# Reading a binder's interface with a PrcB family protein

The binder covers an exposed strand of the target, a neighbouring patch of tryptophan-bearing loops, and the target's acidic tail. The target is a protease complex subunit PrcB family protein from Actinomadura, possibly just one domain of it. Nothing here has been tested at the bench: structures and binding effects alike are computed.

Target: MDDALQMREVPFETLVQEASSGLEEPCHLVIRDQKTWDELWPRVTTHRMPDPAVPGQWPVDANTKWVPPPSPEVDWSAGMVILVALGFRPTRGYHLEIDRIGVRGSVLIVHAVETEPGDVTFEMASHPVHAVTTPPFDGDVEVTIDVRQAEIGDCGLPDD

Starting minibinder, 64 residues: RPPGPELDAERGEIVAVVRRRGRLKVYRVPLTPEEAAIAKNAVDNGYPQAKNYMYVVAAAKLRQ

Backbone model:
Amino acid sequence: MDDALQMREVPFETLVQEASSGLEEPCHLVIRDQKTWDELWPRVTTHRMPDPAVPGQWPVDANTKWVPPPSPEVDWSAGMVILVALGFRPTRGYHLEIDRIGVRGSVLIVHAVETEPGDVTFEMASHPVHAVTTPPFDGDVEVTIDVRQAEIGDCGLPDD
Amino acid sequence: RPPGPELDAERGEIVAVVRRRGRLKVYRVPLTPEEAAIAKNAVDNGYPQAKNYMYVVAAAKLRQ
Repeated sequence: MDDALQMREVPFETLVQEASSGLEEPCHLVIRDQKTWDELWPRVTTHRMPDPAVPGQWPVDANTKWVPPPSPEVDWSAGMVILVALGFRPTRGYHLEIDRIGVRGSVLIVHAVETEPGDVTFEMASHPVHAVTTPPFDGDVEVTIDVRQAEIGDCGLPDD
Repeated sequence: RPPGPELDAERGEIVAVVRRRGRLKVYRVPLTPEEAAIAKNAVDNGYPQAKNYMYVVAAAKLRQ
């Protein structure tokens, strides 16, 4: 079946990808302006750990408050942001990646892959997210998420 | 919801639970004095990043 409607690939670049975020519900969002992105950014980076190797990033006394990192700059005249959030996962080790975006007709199709962890996992909740910049697109955005299993691997922890 | 790693401040250790092939194992991971101070400050202040810090430290030490 063929088609007057072929999928045209769309370039995109990762803006942020977190193993855990403050976005606890599954969703996808299309963001088209800096104000909306700035309001969302603290929720995306809620669990982002500062680099302990950089002096002064981690608060080391009771009077120092964590301050969210600044939101990245986006050229909204030349692009927009698409964010995919998986919501709650029961362990670490989940990976979420947008791996393909294309246009079919008047719809932007976003394909993402969720890779489930192998058989050795830390018992800690996570909330994976991935956000990318794309060229602007005024039509509807549809997201599909394929679920795959990681190959079983030793995460380096000692045996029983 | 699994709570993630916990700090045992008296012992200076992170207590982490790992599921291996369906079975749970508890690891006690000793911290340097600097790591313990950072973890304690984050926990005492209720920073949402505290659990992630403890996870990263514990995972790195256990992978050795």

Each variant makes substitutions in the binder and is compared with the current lead, initially this starting design.

## The strand edge and the tryptophan patch

Q: Binder Arg21 forms a salt bridge with target Asp119, Tyr27 meets target Pro158, and Tyr47 lies against target Pro59 and Trp66. What do R21H, Y27K and Y47S do?

A: The predicted effect is neutral. His21 keeps the backbone hydrogen bond to target Asp119, Ser47 loses contact, and binder Lys27 and Lys25 gain salt bridges to target Asp160. The gains may offset the losses.

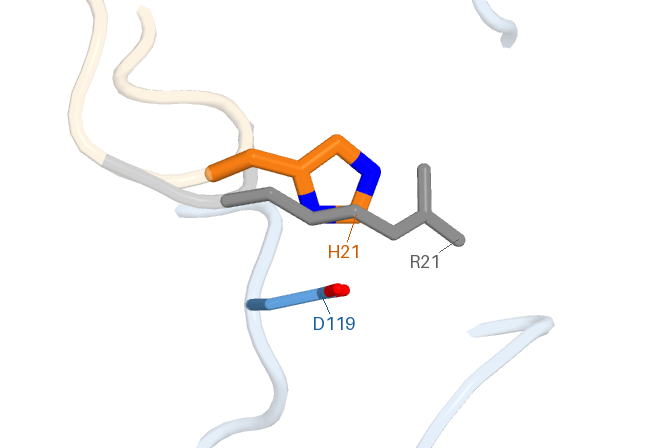
R21H beside target Asp119, with the old side chain gray, the new one orange and the target blue. Throughout, dashed lines are the polar contacts of just the one model drawn; the discussion ignores those that don't recur across predictions.

Q: Binder Arg19 pairs with target Glu123, Lys25 grazes the acidic tail, and Tyr55 covers target Arg92, Phe122 and Met124. How do R19F, K25Y and Y55E fare?

A: They are expected to hurt badly. Phe19 loses target Glu123, while Tyr25 bonds to target Asp160 and Glu55 pairs with target Arg92. Placing a charge against Phe122 and Met124 may cost more than that pairing repays.

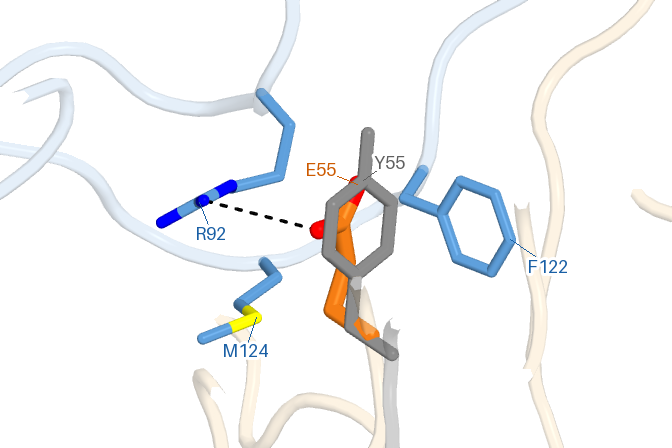
Y55E with target Arg92, Phe122 and Met124.

Q: Binder Tyr47 hydrogen-bonds to the backbone of target Thr64, Tyr53 touches target Met49 and Trp58, and Leu62 meets target Phe122 and Leu157. What follows from Y47H, Y53F and L62I?

A: The predicted effect is negative. His47 loses the hydrogen bond, Phe53 leaves target Met49, and Ile62 leaves target Phe122. These similar side chains apparently fit less snugly.

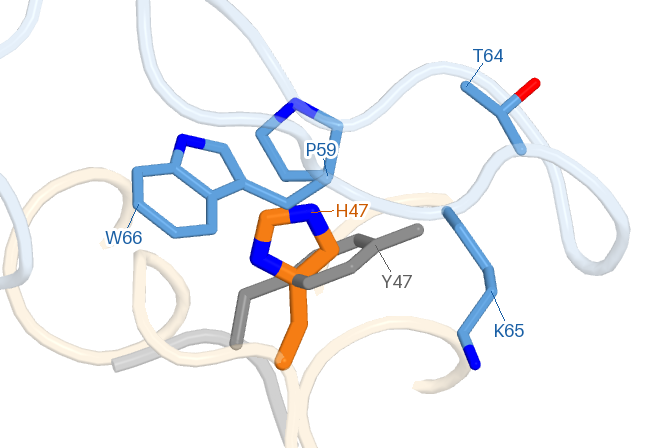
Y47H with target Pro59, Thr64, Lys65 and Trp66.

Q: Binder Pro48 sits by target Thr46 and His47, and Ala59 by target Phe122. What about P48N and A59L?

A: Little change is predicted. Asn48 keeps proline's contacts and Leu59 turns to target Leu157, suggesting room for some variation at both sites.

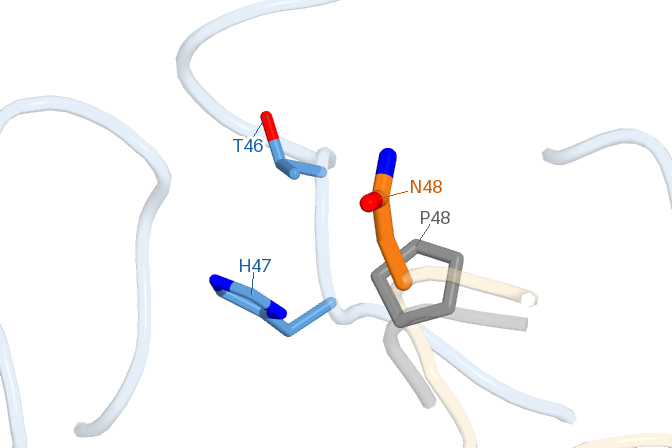
P48N with target Thr46 and His47.

Q: Binder Tyr27 hydrogen-bonds to the backbone of target Pro158, and Tyr53 rests against target Met49 and Trp58. Where do Y27I and Y53R lead?

A: This pair is expected to hurt. Ile27 loses the tail, and binder Arg20 loses its salt bridge to target Asp159. Arg53 keeps tyrosine's partners, though a charge may suit these nonpolar neighbours poorly.

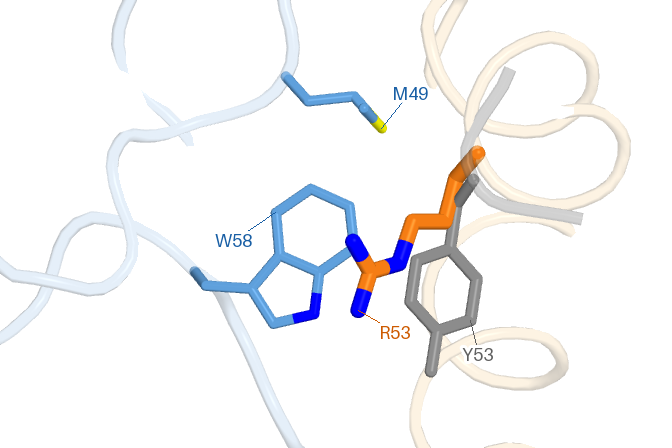
Y53R with target Met49 and Trp58.

## The binder's ends and their surroundings

Q: Binder Pro2 touches target Phe88 and Glu123, while Arg63 bonds to the backbone of target Cys155. Do P2L and R63K matter?

A: Predicted binding holds steady. Leu2 loses contact, and Lys63 stays against target Gly156 without the hydrogen bond. These peripheral contacts seem dispensable here.

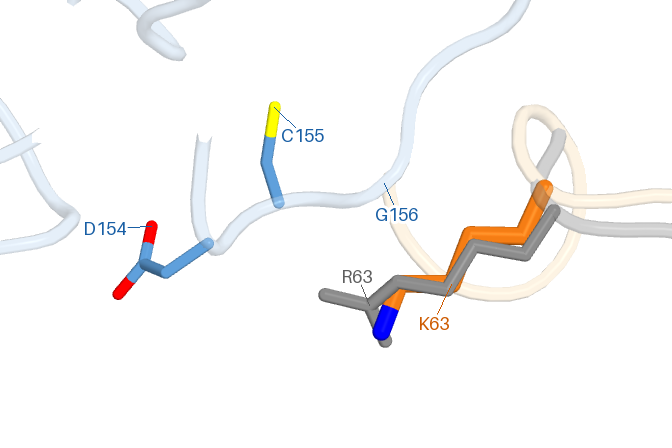
R63K with target Asp154, Cys155 and Gly156.

Q: Binder Arg1 touches target Phe88, Asn41 bonds to the backbone of target Pro59 and Asp61, and Val56 meets target Met49. What comes of R1L, N41W and V56A?

A: The predicted effect is negative. Leu1 and Ala56 keep their partners, while Trp41 lies against target Trp58 and Pro59 and bonds to the backbone of Asp61 and Thr64. The contacts offer no clear explanation.

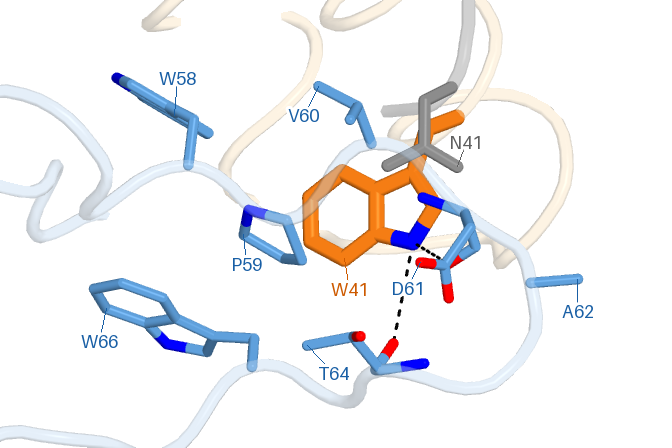
N41W with the target loop around Trp58, Asp61 and Thr64.

Q: Binder Arg1 leans on target Phe88, and Arg19 bonds to the backbone of target Thr121 while pairing with Glu123. How do R1P and R19K compare?

A: They come out level in the prediction. Pro1 keeps its partner, and Lys19 retains the backbone bond and touches target Glu123 without a salt bridge. That charge pair therefore looks optional.

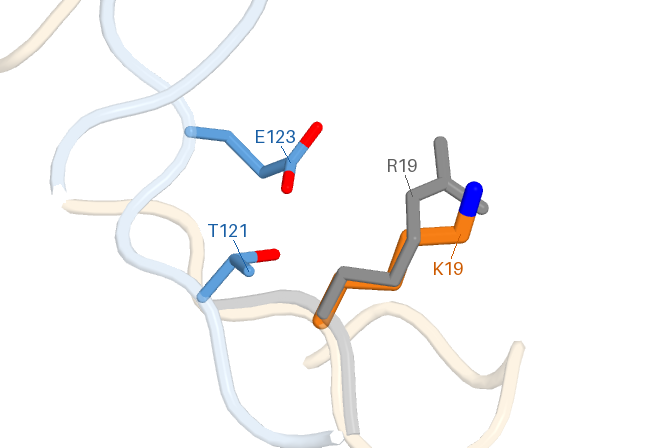
R19K with target Thr121 and Glu123.

Q: Binder Arg1 and Pro2 meet target Phe88, and Tyr27 meets target Pro158. What happens with R1I, P2L and Y27I?

A: Together they are expected to hurt. Ile1 and Leu2 make no lasting contact, and Ile27 only brushes target Phe122. Because P2L was tolerated earlier, losing the tail or the remaining grip on Phe88 seems the likelier cause.

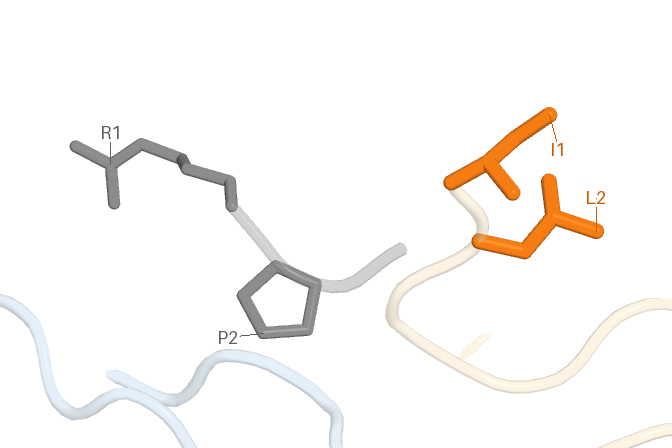
P2L and R1I, with the old binder laid onto the new pose and no target residue close enough to draw.

## The helices and the loop between them

Q: Binder Pro48 adjoins target Thr46 and His47, Ala59 touches target Phe122, and Ala58 grazes it. What do P48Y, A58H and A59G bring?

A: The predicted effect is strongly negative. The binder cannot be placed reliably, so its contacts are unknown. Crowding by the rings or a helix loosened by glycine are possible causes.

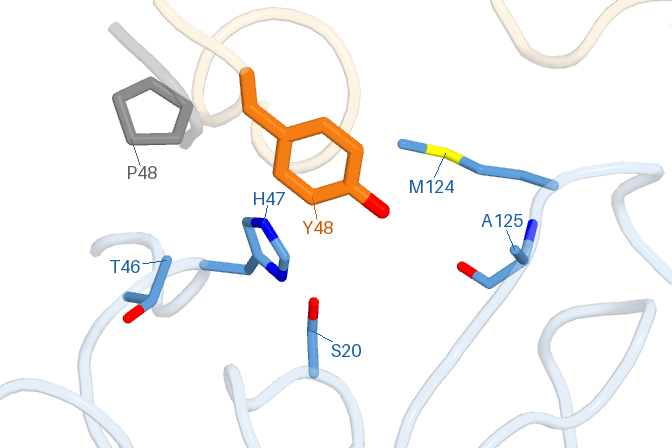
P48Y with target Ser20, Thr46, His47, Met124 and Ala125.

Q: Binder Gly4 skims target Glu123 and Met124, Asn45 has no regular partner, and Tyr47 meets target Pro59, Thr64 and Trp66. How do G4L, N45D and Y47F do?

A: The combination is expected to hurt. Leu4 and Asp45 make only glancing contact, while Phe47 trades its partners for target Lys65. The missing hydroxyl may let the ring drift, although the variant containing Ser47 tolerated losing those partners.

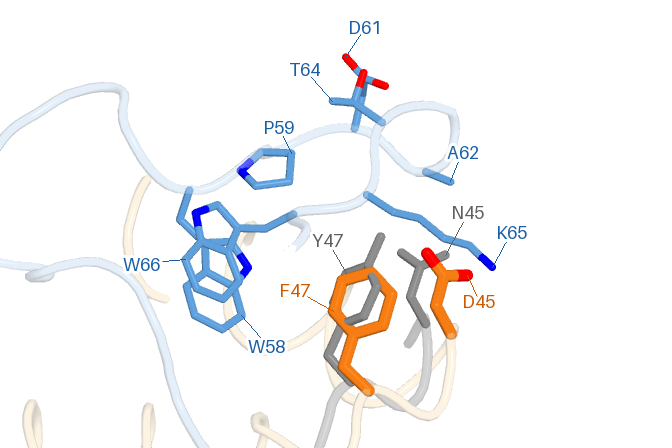
Y47F and N45D with the target loop including Pro59, Ala62, Lys65 and Trp66.

Q: Binder Ile38 touches target Trp58, while Gln49 bonds to the backbone of target Thr46 and lies among His47, Trp58 and Trp66. What is the effect of I38T and Q49F?

A: No real change is expected. Thr38 keeps its partner, and Phe49 gives up the hydrogen bond but spreads across target His47, Met49, Pro50, Pro59 and Trp66. Broader packing plausibly compensates.

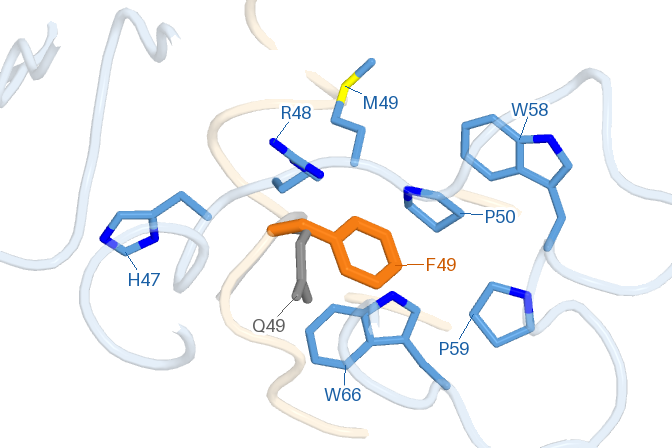
Q49F with target residues including His47, Met49, Pro59 and Trp66.

## The tail and the surface around target Phe122

Q: Binder Arg20 bonds to the tail's backbone and pairs with target Asp159, while Arg63 bonds to target Cys155. What results from R20E and R63K?

A: The predicted effect is again neutral. Glu20 loses the tail, but Lys63 now contacts target Leu157 and bonds to the backbone of Pro158. The tail may accept alternative anchors.

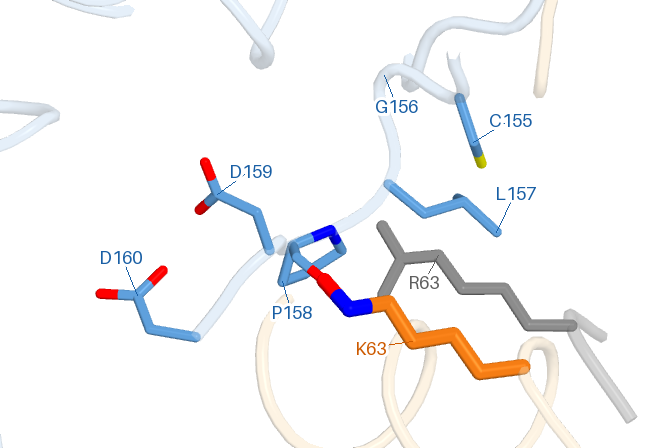
R63K with the target tail from Cys155 to Asp160.

Q: Binder Arg1 touches target Phe88, Arg21 pairs with target Asp119, and Asn52 hydrogen-bonds to target His47 and Arg92. What do R1V, R21Y and N52E produce?

A: They are expected to help, and all three carry forward into the current lead. Val1 keeps its partner, and Tyr21 retains the backbone bond while adding contact with target Val120. Glu52 meets target Met49 and forms a salt bridge with Arg92. The charge pair and added packing are plausible contributors, though neither is isolated.

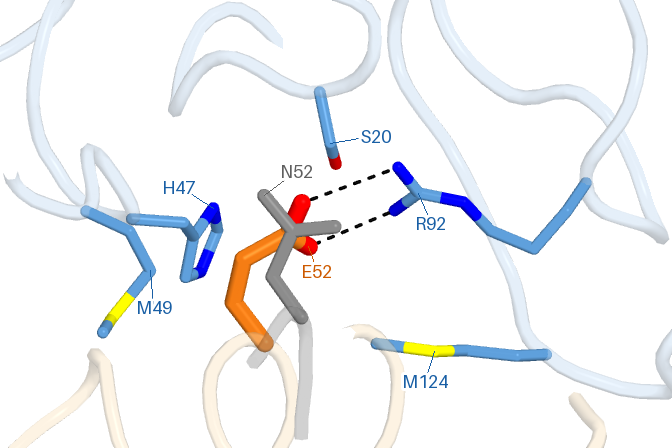
N52E with target Ser20, His47, Met49, Arg92 and Met124.

Q: Binder Val18 and Leu62 both touch target Phe122 and Leu157, and Arg20 holds target Pro158 and Asp159. How do V18H, R20K and L62W fare?

A: The predicted effect is negative. His18 keeps only target Phe122, Trp62 only target Leu157, and Lys20 releases the tail. Since R20E was tolerated, disruption of the nonpolar cluster seems the likelier cause.

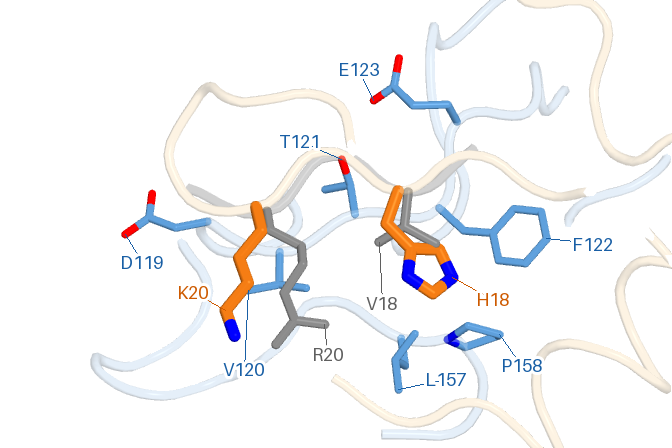
R20K and V18H with target Asp119 to Glu123, Leu157 and Pro158.

Q: In the current lead, binder Pro2 touches target Glu123 and Tyr47 touches target Trp66. What about P2R and Y47N?

A: These are expected to hurt. Arg2 and Asn47 only skim their neighbours, and binder contacts with the target's Pro59 to Asp61 loop fall away. Looser packing may be responsible.

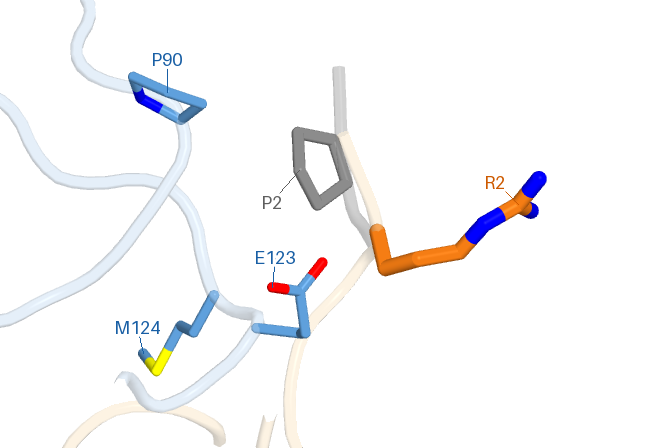
P2R with target Pro90, Glu123 and Met124.

Q: Binder Tyr55 covers target Arg92, Phe122 and Met124, and Ala59 touches Phe122. What do Y55F and A59R do?

A: The predicted effect is positive, and both join the current lead. Phe55 and Arg59 keep the same partners, so the contacts alone do not explain the gain. A less polar ring and arginine's long stem may cover target Phe122 better.

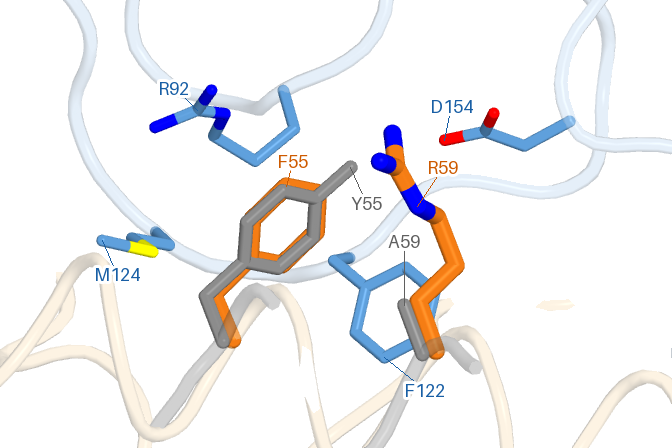
Y55F and A59R with target Arg92, Phe122, Met124 and Asp154.

Q: Binder Pro2 meets target Glu123, while Gln49 bonds to target Thr46 and touches His47 and Trp66. How do P2M and Q49S turn out?

A: They are expected to hurt. Met2 loses contact, binder Val1 leaves target Phe88, and Ser49 keeps only target His47. Serine is probably too short to span a site that glutamine and phenylalanine both fill.

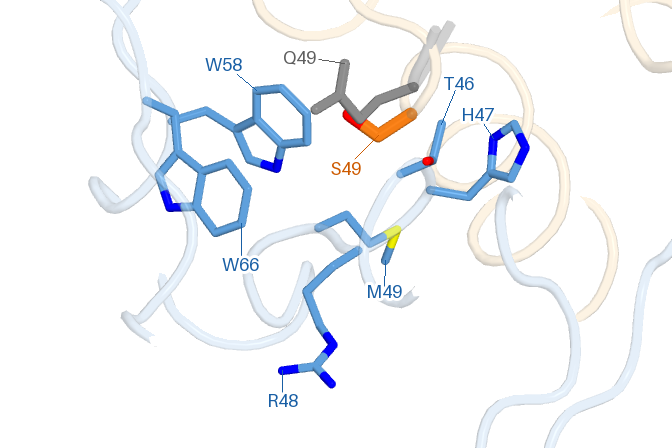
Q49S with target Thr46 to Met49, Trp58 and Trp66.

## The interface as a whole

The best design carries R1V, R21Y, N52E, Y55F and A59R. It is predicted to bind better than the start, with a confidently modelled interface.

Final sequence: VPPGPELDAERGEIVAVVRRYGRLKVYRVPLTPEEAAIAKNAVDNGYPQAKEYMFVVARAKLRQ

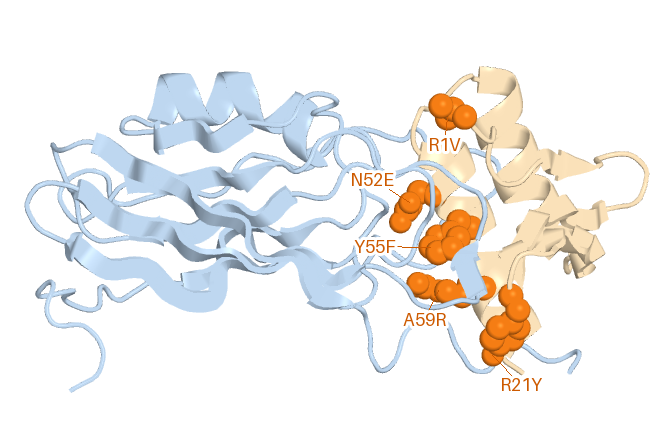
The final complex, with the target pale blue, the binder pale orange and side chains that differ from the start as orange spheres.

The predictions favor backbone pairing from binder positions 17, 19 and 21 to target Glu123, Thr121 and Asp119. Around target Phe122, they favor aliphatic side chains at binder positions 18 and 62, an aromatic ring at 55, and arginine at 59. Glutamate at binder position 52 appears a good partner for target Arg92.

At the tryptophan patch, the favored binder residues are tyrosine at 47 and 53 and a long or bulky side chain at 49. Individual salt bridges to the target's strand and tail look replaceable.

The predictions argue against glutamate at binder position 55, isoleucine at 27, serine at 49, rings at 18 and 62, and bulk at 48 and 58 combined with glycine at 59. Because every variant combines substitutions, these preferences for single positions remain inferences.